# Reshaping a minibinder against a DUF86 protein

The target is a DUF86 domain-containing protein from Maricaulaceae, or possibly one domain of it: MSRRSDHDWLADVLAEATLLASAIDTVSIAQFRDDPILQRAVQHKLQTIGEAAGKTSDETLAAIPDVPWPQVRGMRNRIVHGYFGIDPKTIWRTAVEEVPALAKAVRAYLDRNA

The starting design is a 70-residue minibinder: MTEYEAEFYAFGYKNPNRRLLLLSVARDLAAKERNEVAEAGTDPERVAELDRFIALVDDEIARVHRRMAQ

Predicted structure:
């Protein structure tokens, strides 16, 4: 039984962010609003990304200063607002704008620290 | 047919990246339930069913990746 390292957690962030970004790349807000299964899938992966970032040490995250890590760690909470739960526009915007930038920054870090 | 199985067959027919996302979520949810049921120790048949489903999902993920690589 081995403990997971910061690099393992960031590898998870990269894999999940890349998967999510690739899936949502060509999805318009109108398509997203009409697809509750995709909405739930995207929300799930945003939570998974936030959890993996939350397990990464502050020292390691500080080496990637262009990423707003407090926002990434709280990603699920930022998108769960409103009377009955989901705000599709906020979820969609996070996935198309923030997730690709996160993947790019983490990829660059992991390449430099391989 | 379970909800996980219906999603397994329904999504990603036209877009492999969307299919991979949905397969990954189905795998995450099945693994979570599998571990919770196993920890409770009350339903080994359900654990086995979820292990078989996860194997099917992993096979499909591999198949999609192979098609994308051609």
């Amino acid at each position: 039984m081995s403990r997971r390292s910061d690099h393992d957690w960031l590898a998870d962030v990269l894999a999940e962010a890349t998967l999510l970004a690739s899936a949502i790349d060509t999805v318009s807000i109108a398509q997203f609003r009409d697809d509750p299964i995709l909405q739930r899938a995207v929300q799930h992966k945003l939570q998974t990304i936030g959890e993996a970032a939350g397990k990464t040490s502050d020292e390691t995250l500080a080496a990637i200063p262009d990423v707003p890590w407090p926002q990434v760690r709280g990603m699920r909470n930022r998108i769960v607002h409103g009377y009955f739960g989901i705000d599709p526009k906020t979820i969609w915007r996070t996935a198309v704008e923030e997730v690709p930038a996160l993947a790019k920054a983490v990829r660059a870090y992991l390449d430099r620290n391989a | 047919m379970t909800e996980y199985e219906a999603e397994f067959y329904a999504f990603g027919y036209k877009n492999p990246n969307r299919r991979l996302l949905l397969l990954s979520v189905a795998r995450d949810l099945a693994a979570k339930e599998r571990n919770e049921v196993a920890e409770a120790g009350t339903d080994p048949e359900r654990v086995a069913e979820l292990d078989r489903f996860i194997a099917l999902v992993d096979d499909e993920i591999a198949r999609v990746h192979r098609r994308m690589a051609q």

The site is mostly helical. On the target, Leu19, Leu20, Ala23, Val27, Ile37, Leu38 and Ala41 offer a nonpolar surface, bordered by polar residues including Glu16, Asp35, Arg40, His44 and Lys45. The starting binder lays its second helix across this site and touches target Ile37 with its first.

All structures and outcomes here are computed, and none has been tested by experiment. Each variant is built from, and compared with, the best design so far, called the template. Mutations always refer to the binder.

## 1. N17K and V25L

Binder Asn17 rests against target Ser22, while binder Val25 contacts target Ala41, His44 and Lys45. With N17K and V25L, the binder is predicted to bind much less tightly, so the template stays.

Lys17 still touches target Ser22, but Leu25 loses target Lys45, and binder Phe11 leaves target Ile37. This variant alone cannot divide the blame between the mutations.

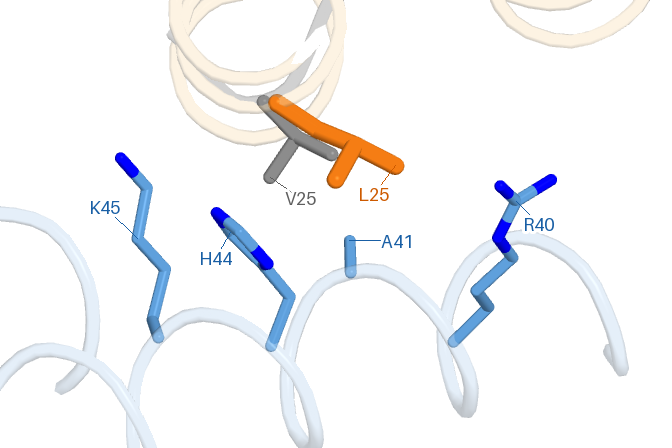
V25L beside target Arg40, Ala41, His44 and Lys45, with the old side chain gray, the new one orange and target residues blue. The close-ups each come from a single predicted structure, whose polar contacts are dashed; the text goes by what most predictions agree on, which may be fewer bonds.

## 2. V25L

Here only Val25 changes, the residue nestled against target Ala41, His44 and Lys45. Swapping in V25L is expected to leave a far weaker binder, and it is discarded.

Leu25 again keeps target Ala41 and His44 but misses Lys45. Both side chains are hydrophobic, so shape is the likely problem: compact, beta-branched valine seems to fit where the longer leucine does not.

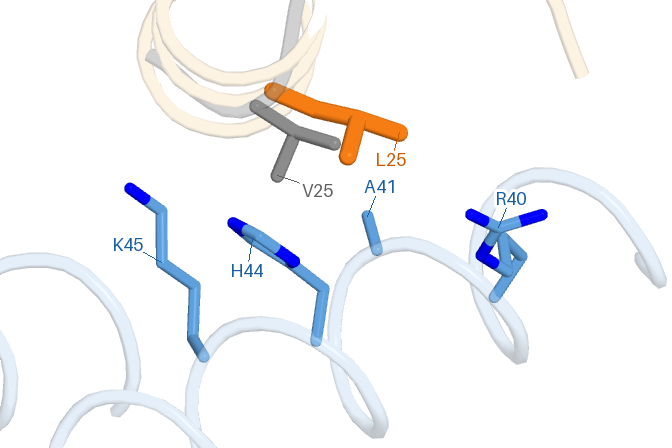
V25L with target Arg40, Ala41, His44 and Lys45.

## 3. Y9F

Binder Tyr9, in the first helix, has no lasting contact with the target. The prediction for Y9F is an improvement, and this variant becomes the template.

Phe9 makes no steady contact either, so the contacts do not explain the gain. Removing the hydroxyl may help the first helix settle within the binder.

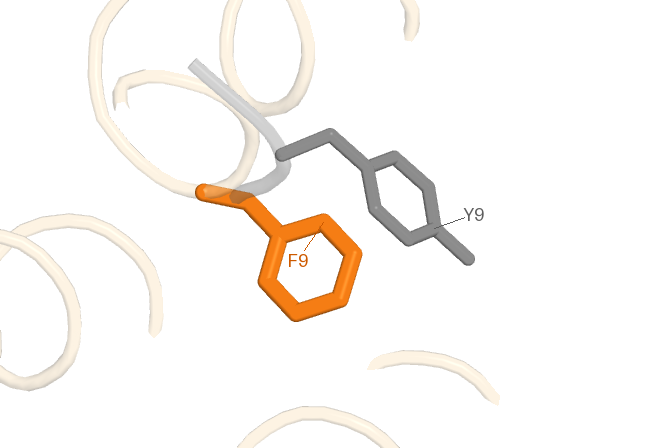
Y9F, with the old binder overlaid on the new pose and no target residue near enough to draw.

## 4. F9E

This mutation puts a charge in place of binder Phe9, which sits clear of the target. The F9E variant is predicted to bind worse and is dropped.

Glu9 also stays clear, yet binder Phe8 loses target Ile37 and Ala41, and binder Tyr13 stops leaning on target Asp35. Position 9 may support its neighbors, a job for which phenylalanine seems better suited than either more polar alternative.

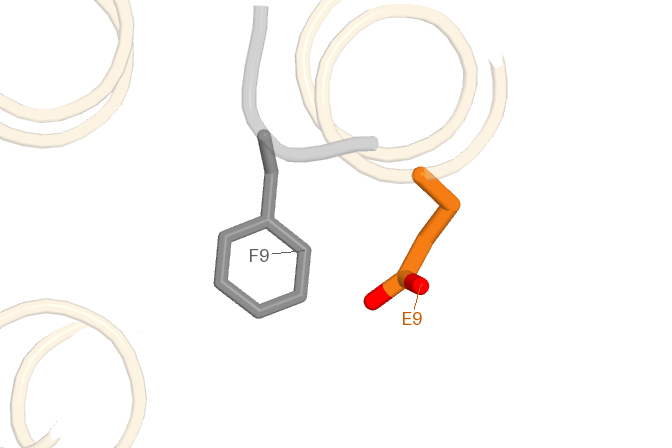
F9E, with the old binder overlaid on the new pose and no target residue within drawing range.

## 5. R18Q, S24W and D28T

Binder Arg18 lies against target Ala23, Val27 and Leu38, and binder Ser24 hydrogen-bonds to target Lys45. Binder Asp28 forms a salt bridge with that lysine and a hydrogen bond with target His44, despite the like charge of target Glu16 nearby. The modeled complex suggests that R18Q, S24W and D28T greatly loosen binding, so none is kept.

Gln18 touches only target Ala23, hydrogen-bonding to its backbone. Trp24 meets target Leu19, and Thr28 just grazes target Thr48. Losing both polar links to target Lys45 is a plausible cause, though no mutation is isolated.

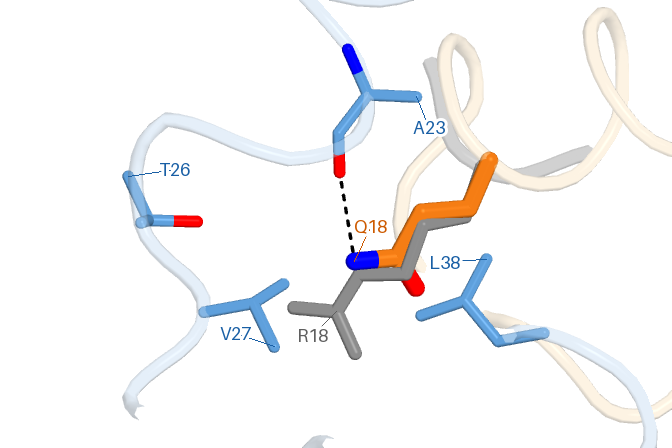
R18Q with target Ala23, Thr26, Val27 and Leu38.

## 6. R18W and V25L

Binder Arg18 covers target Ala23, Val27 and Leu38, and binder Val25 meets target Ala41, His44 and Lys45. With R18W and V25L, predicted binding falls sharply, and the template is unchanged.

The model cannot place this binder reliably, so there are no contacts to interpret. V25L is already costly alone, which leaves the effect of tryptophan unknown.

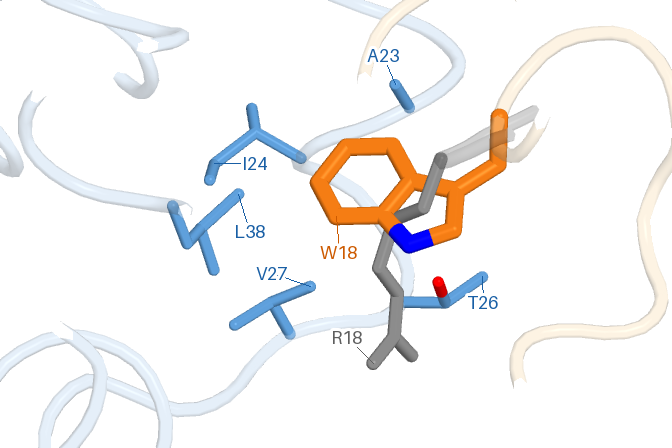
R18W with target Ala23, Ile24, Thr26, Val27 and Leu38.

## 7. D28W

Binder Asp28, the partner of target His44 and Lys45, is now mutated alone. Swapping in D28W gives a much weaker binder in the model, and it is set aside.

Trp28 only brushes target Thr48 and Glu51, and binder Leu29 loses target His44. A bulky, neutral ring cannot replace the salt bridge and probably fits poorly here. Relieving the repulsion from target Glu16 does not appear to compensate.

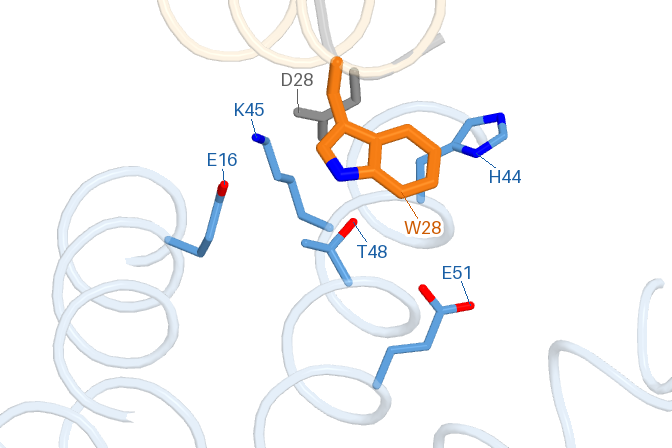
D28W with target Glu16, His44, Lys45, Thr48 and Glu51.

## 8. F8Y and A10S

Binder Phe8 contacts target Ile37, Arg40 and Ala41, while binder Ala10 has no regular partner on the target. Together, F8Y and A10S are a predicted improvement, and both enter the template.

Tyr8 retains target Ile37 and Ala41, and binder Tyr4 now meets target Arg40. Ser10 stays off the interface. A small adjustment of the first helix may be responsible, but neither mutation can be credited separately.

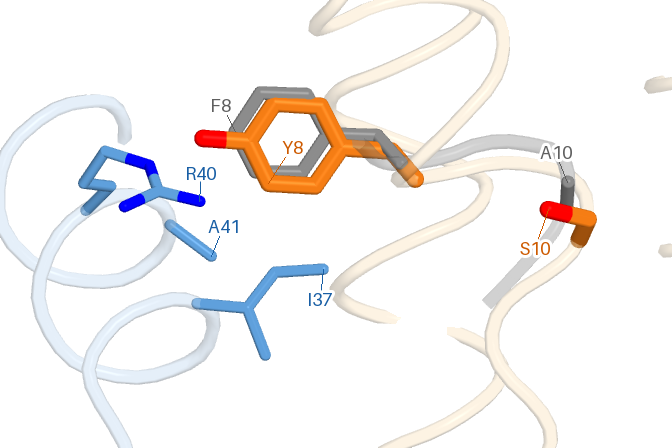
F8Y and A10S with target Ile37, Arg40 and Ala41.

## 9. R18I and L22F

Binder Arg18 spans target Ala23, Val27 and Leu38, and binder Leu22 touches target Ile37. The variant with R18I and L22F is expected to bind worse and is not carried forward.

Ile18 reaches only target Ala23, whereas Phe22 spreads over target Ile37, Leu38 and Ala41. Meanwhile, binder Tyr4 loses target Arg40, and binder Tyr13 no longer rests on target Asp35. The gain in one place may come at the expense of another.

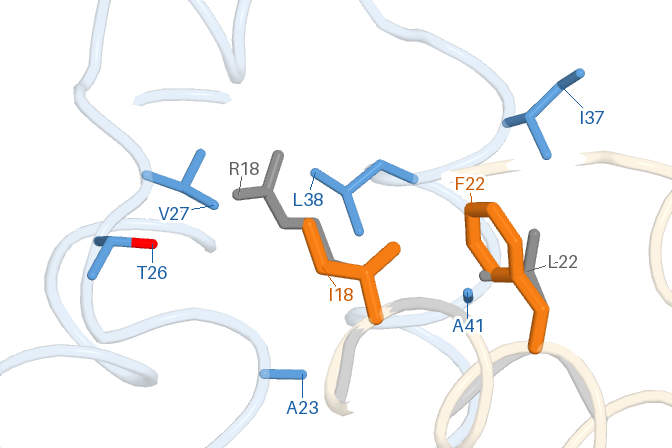
R18I and L22F with target Ala23, Thr26, Val27, Ile37, Leu38 and Ala41.

## 10. Y8E, N15K and L20E

Binder Tyr8 sits on target Ile37 and Ala41. Binder Asn15 and Leu20 only skim target Thr26 and Leu19, respectively. The modeled complex suggests that Y8E, N15K and L20E loosen binding severely, so the template stands.

The pose shifts. Lys15 hydrogen-bonds to target Thr26 and Glu20 contacts target Leu19, but Glu8 disengages. Binder Tyr4 and Glu7 also lose target Arg40, and Glu7 leaves target Ile37. Replacing a ring with a charge beside a nonpolar patch may dislodge the first helix, although the other mutations could contribute.

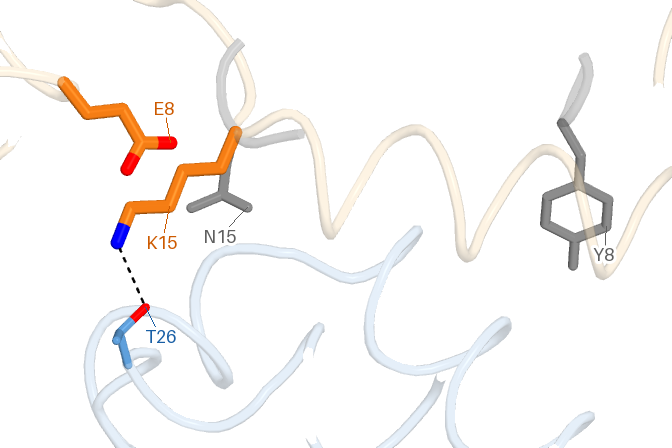
Y8E and N15K with target Thr26, the old binder overlaid on the new pose.

## 11. L22F

Binder Leu22, which touches target Ile37, changes by itself. With L22F, the binder appears in the model to bind less tightly, and leucine stays.

Phe22 again reaches target Ile37, Leu38 and Ala41. Binder Tyr4 loses target Arg40, and binder Tyr13 loses both its packing and its hydrogen bond with target Asp35. The larger ring probably displaces other parts of the binder, and it could account for the setback in variant 9 without R18I.

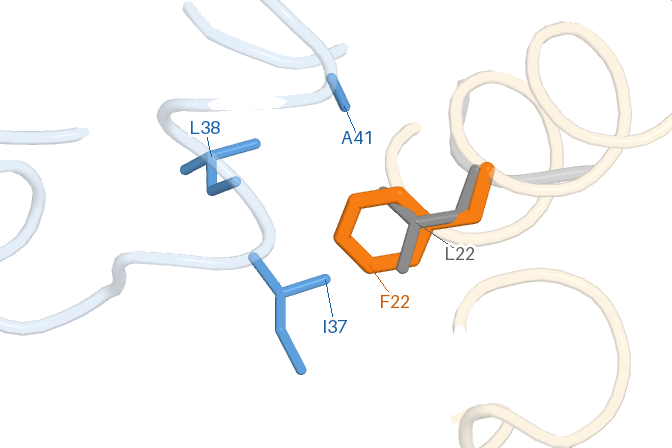
L22F with target Ile37, Leu38 and Ala41.

## 12. E3Q, E7F and R18I

Binder Glu3 has no stable target contact. Binder Glu7 touches target Ile37 and forms a salt bridge with target Arg40, and binder Arg18 lies on target Ala23, Val27 and Leu38. Swapping in E3Q, E7F and R18I is predicted to make a stronger binder, and all three join the template.

Ile18 contacts target Ala23 and Leu38, while Gln3 and Phe7 make no steady contact. The start of the chain rearranges: binder Met1 meets target Arg40 and Ala41, and binder Phe9 meets target Ile37, taking over from binder Tyr4 and Tyr8. Isoleucine plausibly suits its nonpolar surroundings, but the gain belongs to the set.

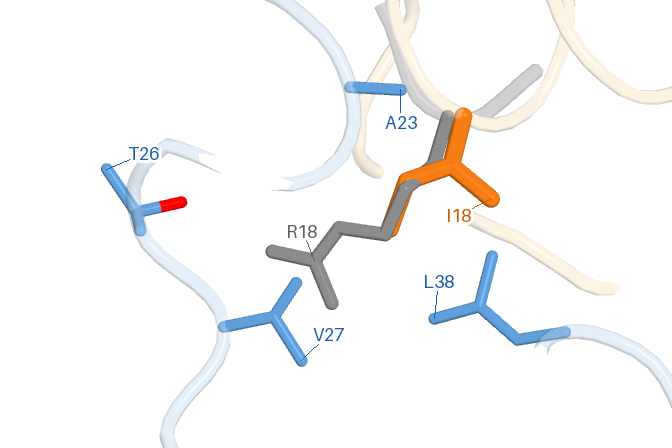
R18I with target Ala23, Thr26, Val27 and Leu38.

## 13. Y13S and L21M

Binder Tyr13, in a loop, hydrogen-bonds to target Asp35 and leans on it and on target Ile37. Binder Leu21 sits among target Leu19, Leu20, Ala23, Ala41 and Lys45. For Y13S with L21M, the prediction is a large setback, and neither is retained.

Ser13 loses contact, probably because it is too short. Met21 trades target Ala41 for Val42. Binder Phe7 takes over target Ile37, Arg40 and Ala41 from binder Met1 and Phe9. Either mutation could drive the loss.

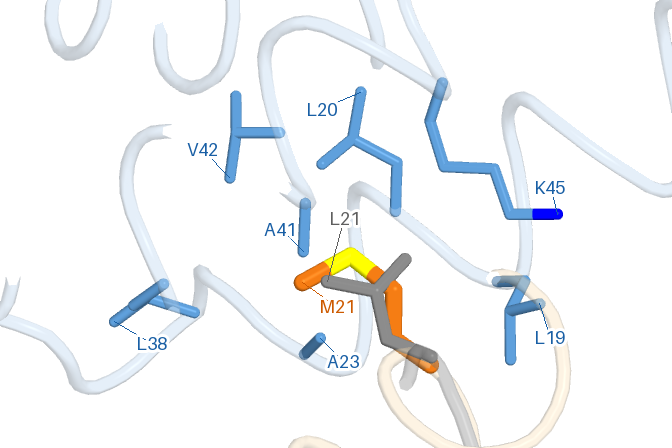
L21M with target Leu19, Leu20, Ala23, Leu38, Ala41, Val42 and Lys45.

## 14. Y13W and I18K

Binder Tyr13 holds target Asp35 and Ile37, and binder Ile18 contacts target Ala23 and Leu38. The Y13W and I18K variant is computed to bind far worse and is rejected.

Trp13 finds no steady partner. Lys18 keeps target Leu38 and gains a salt bridge with target Asp35, but leaves target Ala23. Binder Phe7 again replaces Met1 and Phe9 at the interface. The new salt bridge seems unable to offset the lost tyrosine contacts and nonpolar packing.

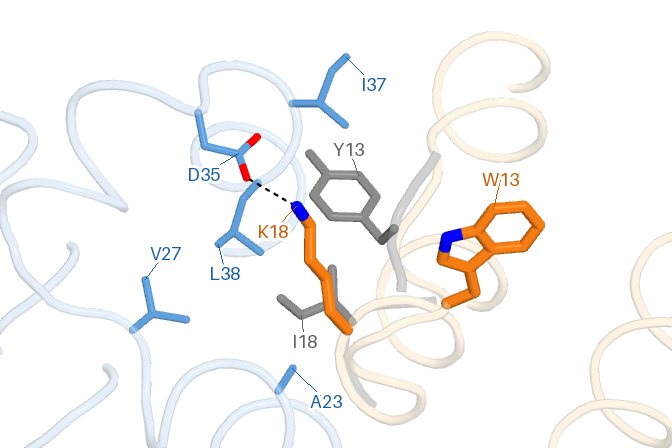
I18K and Y13W with target Ala23, Val27, Asp35, Ile37 and Leu38.

## 15. N17I, S24Q and D28Q

Binder Asn17 touches target Ser22 and Ala23. Binder Ser24 and Asp28 both engage target Lys45, and Asp28 also holds target His44. The modeled complex suggests that N17I, S24Q and D28Q loosen binding greatly, so the template remains.

Ile17 keeps both contacts, and Gln24 keeps the hydrogen bond while adding target Leu19. Gln28 hydrogen-bonds to target Glu16, His44 and Lys45 but cannot form a salt bridge. Binder Phe7 once more stands in for Met1 and Phe9. The missing charge is a reasonable suspect, though it is not tested alone.

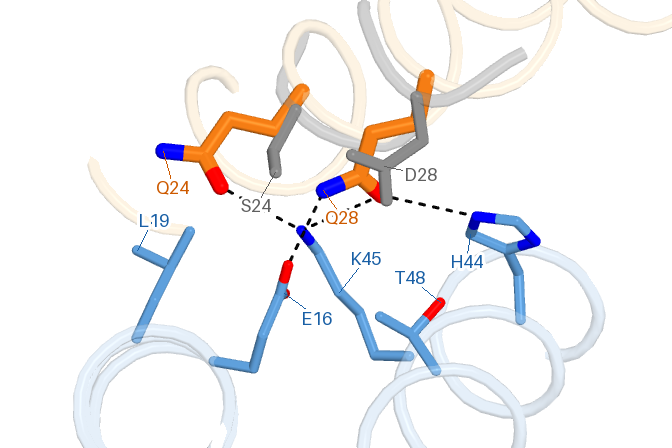
D28Q and S24Q with target Glu16, Leu19, His44, Lys45 and Thr48.

## 16. Y13W, I18P and D28N

Binder Tyr13 contacts target Asp35 and Ile37, binder Ile18 contacts target Ala23 and Leu38, and binder Asp28 pairs with target His44 and Lys45. With Y13W, I18P and D28N, the binder is predicted to bind much less tightly, and the variant is discarded.

No dependable pose emerges. Proline may distort the second helix, asparagine lacks the charge, and tryptophan lacks the hydroxyl, but these effects cannot be separated.

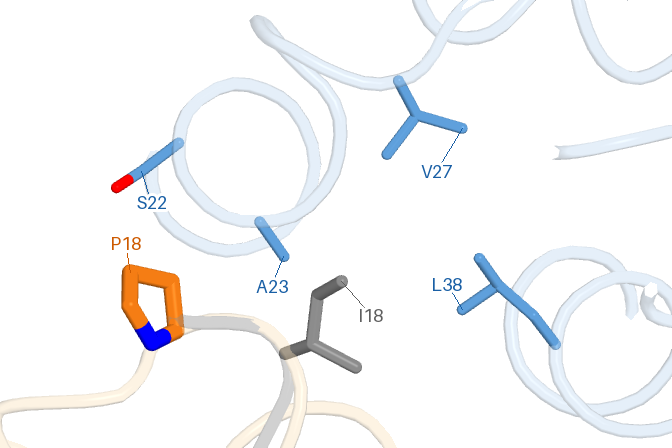
I18P with target Ser22, Ala23, Val27 and Leu38.

## What this target wants

The best design is variant 12, carrying E3Q, E7F, F8Y, Y9F, A10S and R18I. Its interface is modeled with confidence, and it is predicted to bind far better than the start.

Its sequence is: MTQYEAFYFSFGYKNPNIRLLLLSVARDLAAKERNEVAEAGTDPERVAELDRFIALVDDEIARVHRRMAQ

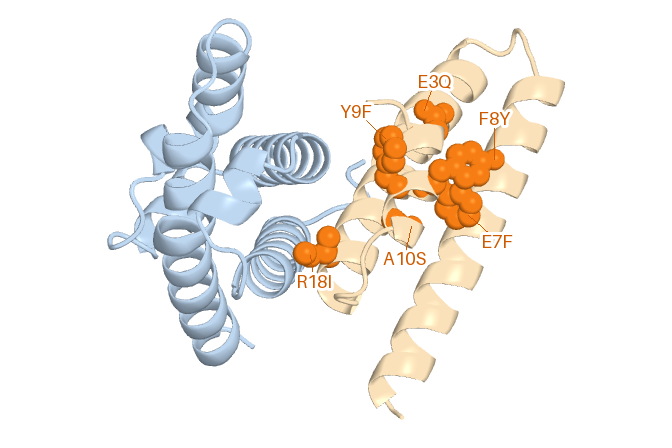
The whole final complex, with the target pale blue, the binder pale orange and side chains that differ from the start as orange spheres.

The predictions favor a second helix with closely fitting hydrophobic side chains. Binder Ile18 covers target Ala23 and Leu38, Leu21 lies between target Leu19, Leu20 and Ala41, Leu22 meets target Ile37 and Ala41, and Val25 and Leu29 meet target His44. The evidence is clearest for valine at 25 and leucine at 22, where a larger residue alone weakens predicted binding.

At the polar edge, they favor binder Asp28 facing target His44 and Lys45, supported by Ser24, and binder Tyr13 facing target Asp35. Every variant that replaces one of these fares much worse, although only position 28 is tested alone.

The predicted gains all involve the first helix, where phenylalanine is preferred at 9 and contacts with target Ile37, Arg40 and Ala41 pass between binder residues. The models argue against glutamate at 9 and possibly at 8, extra bulk at 22 or 25, and removing the carboxylate at 28. They also warn against judging a mutation by its own new contacts, which can come with losses elsewhere.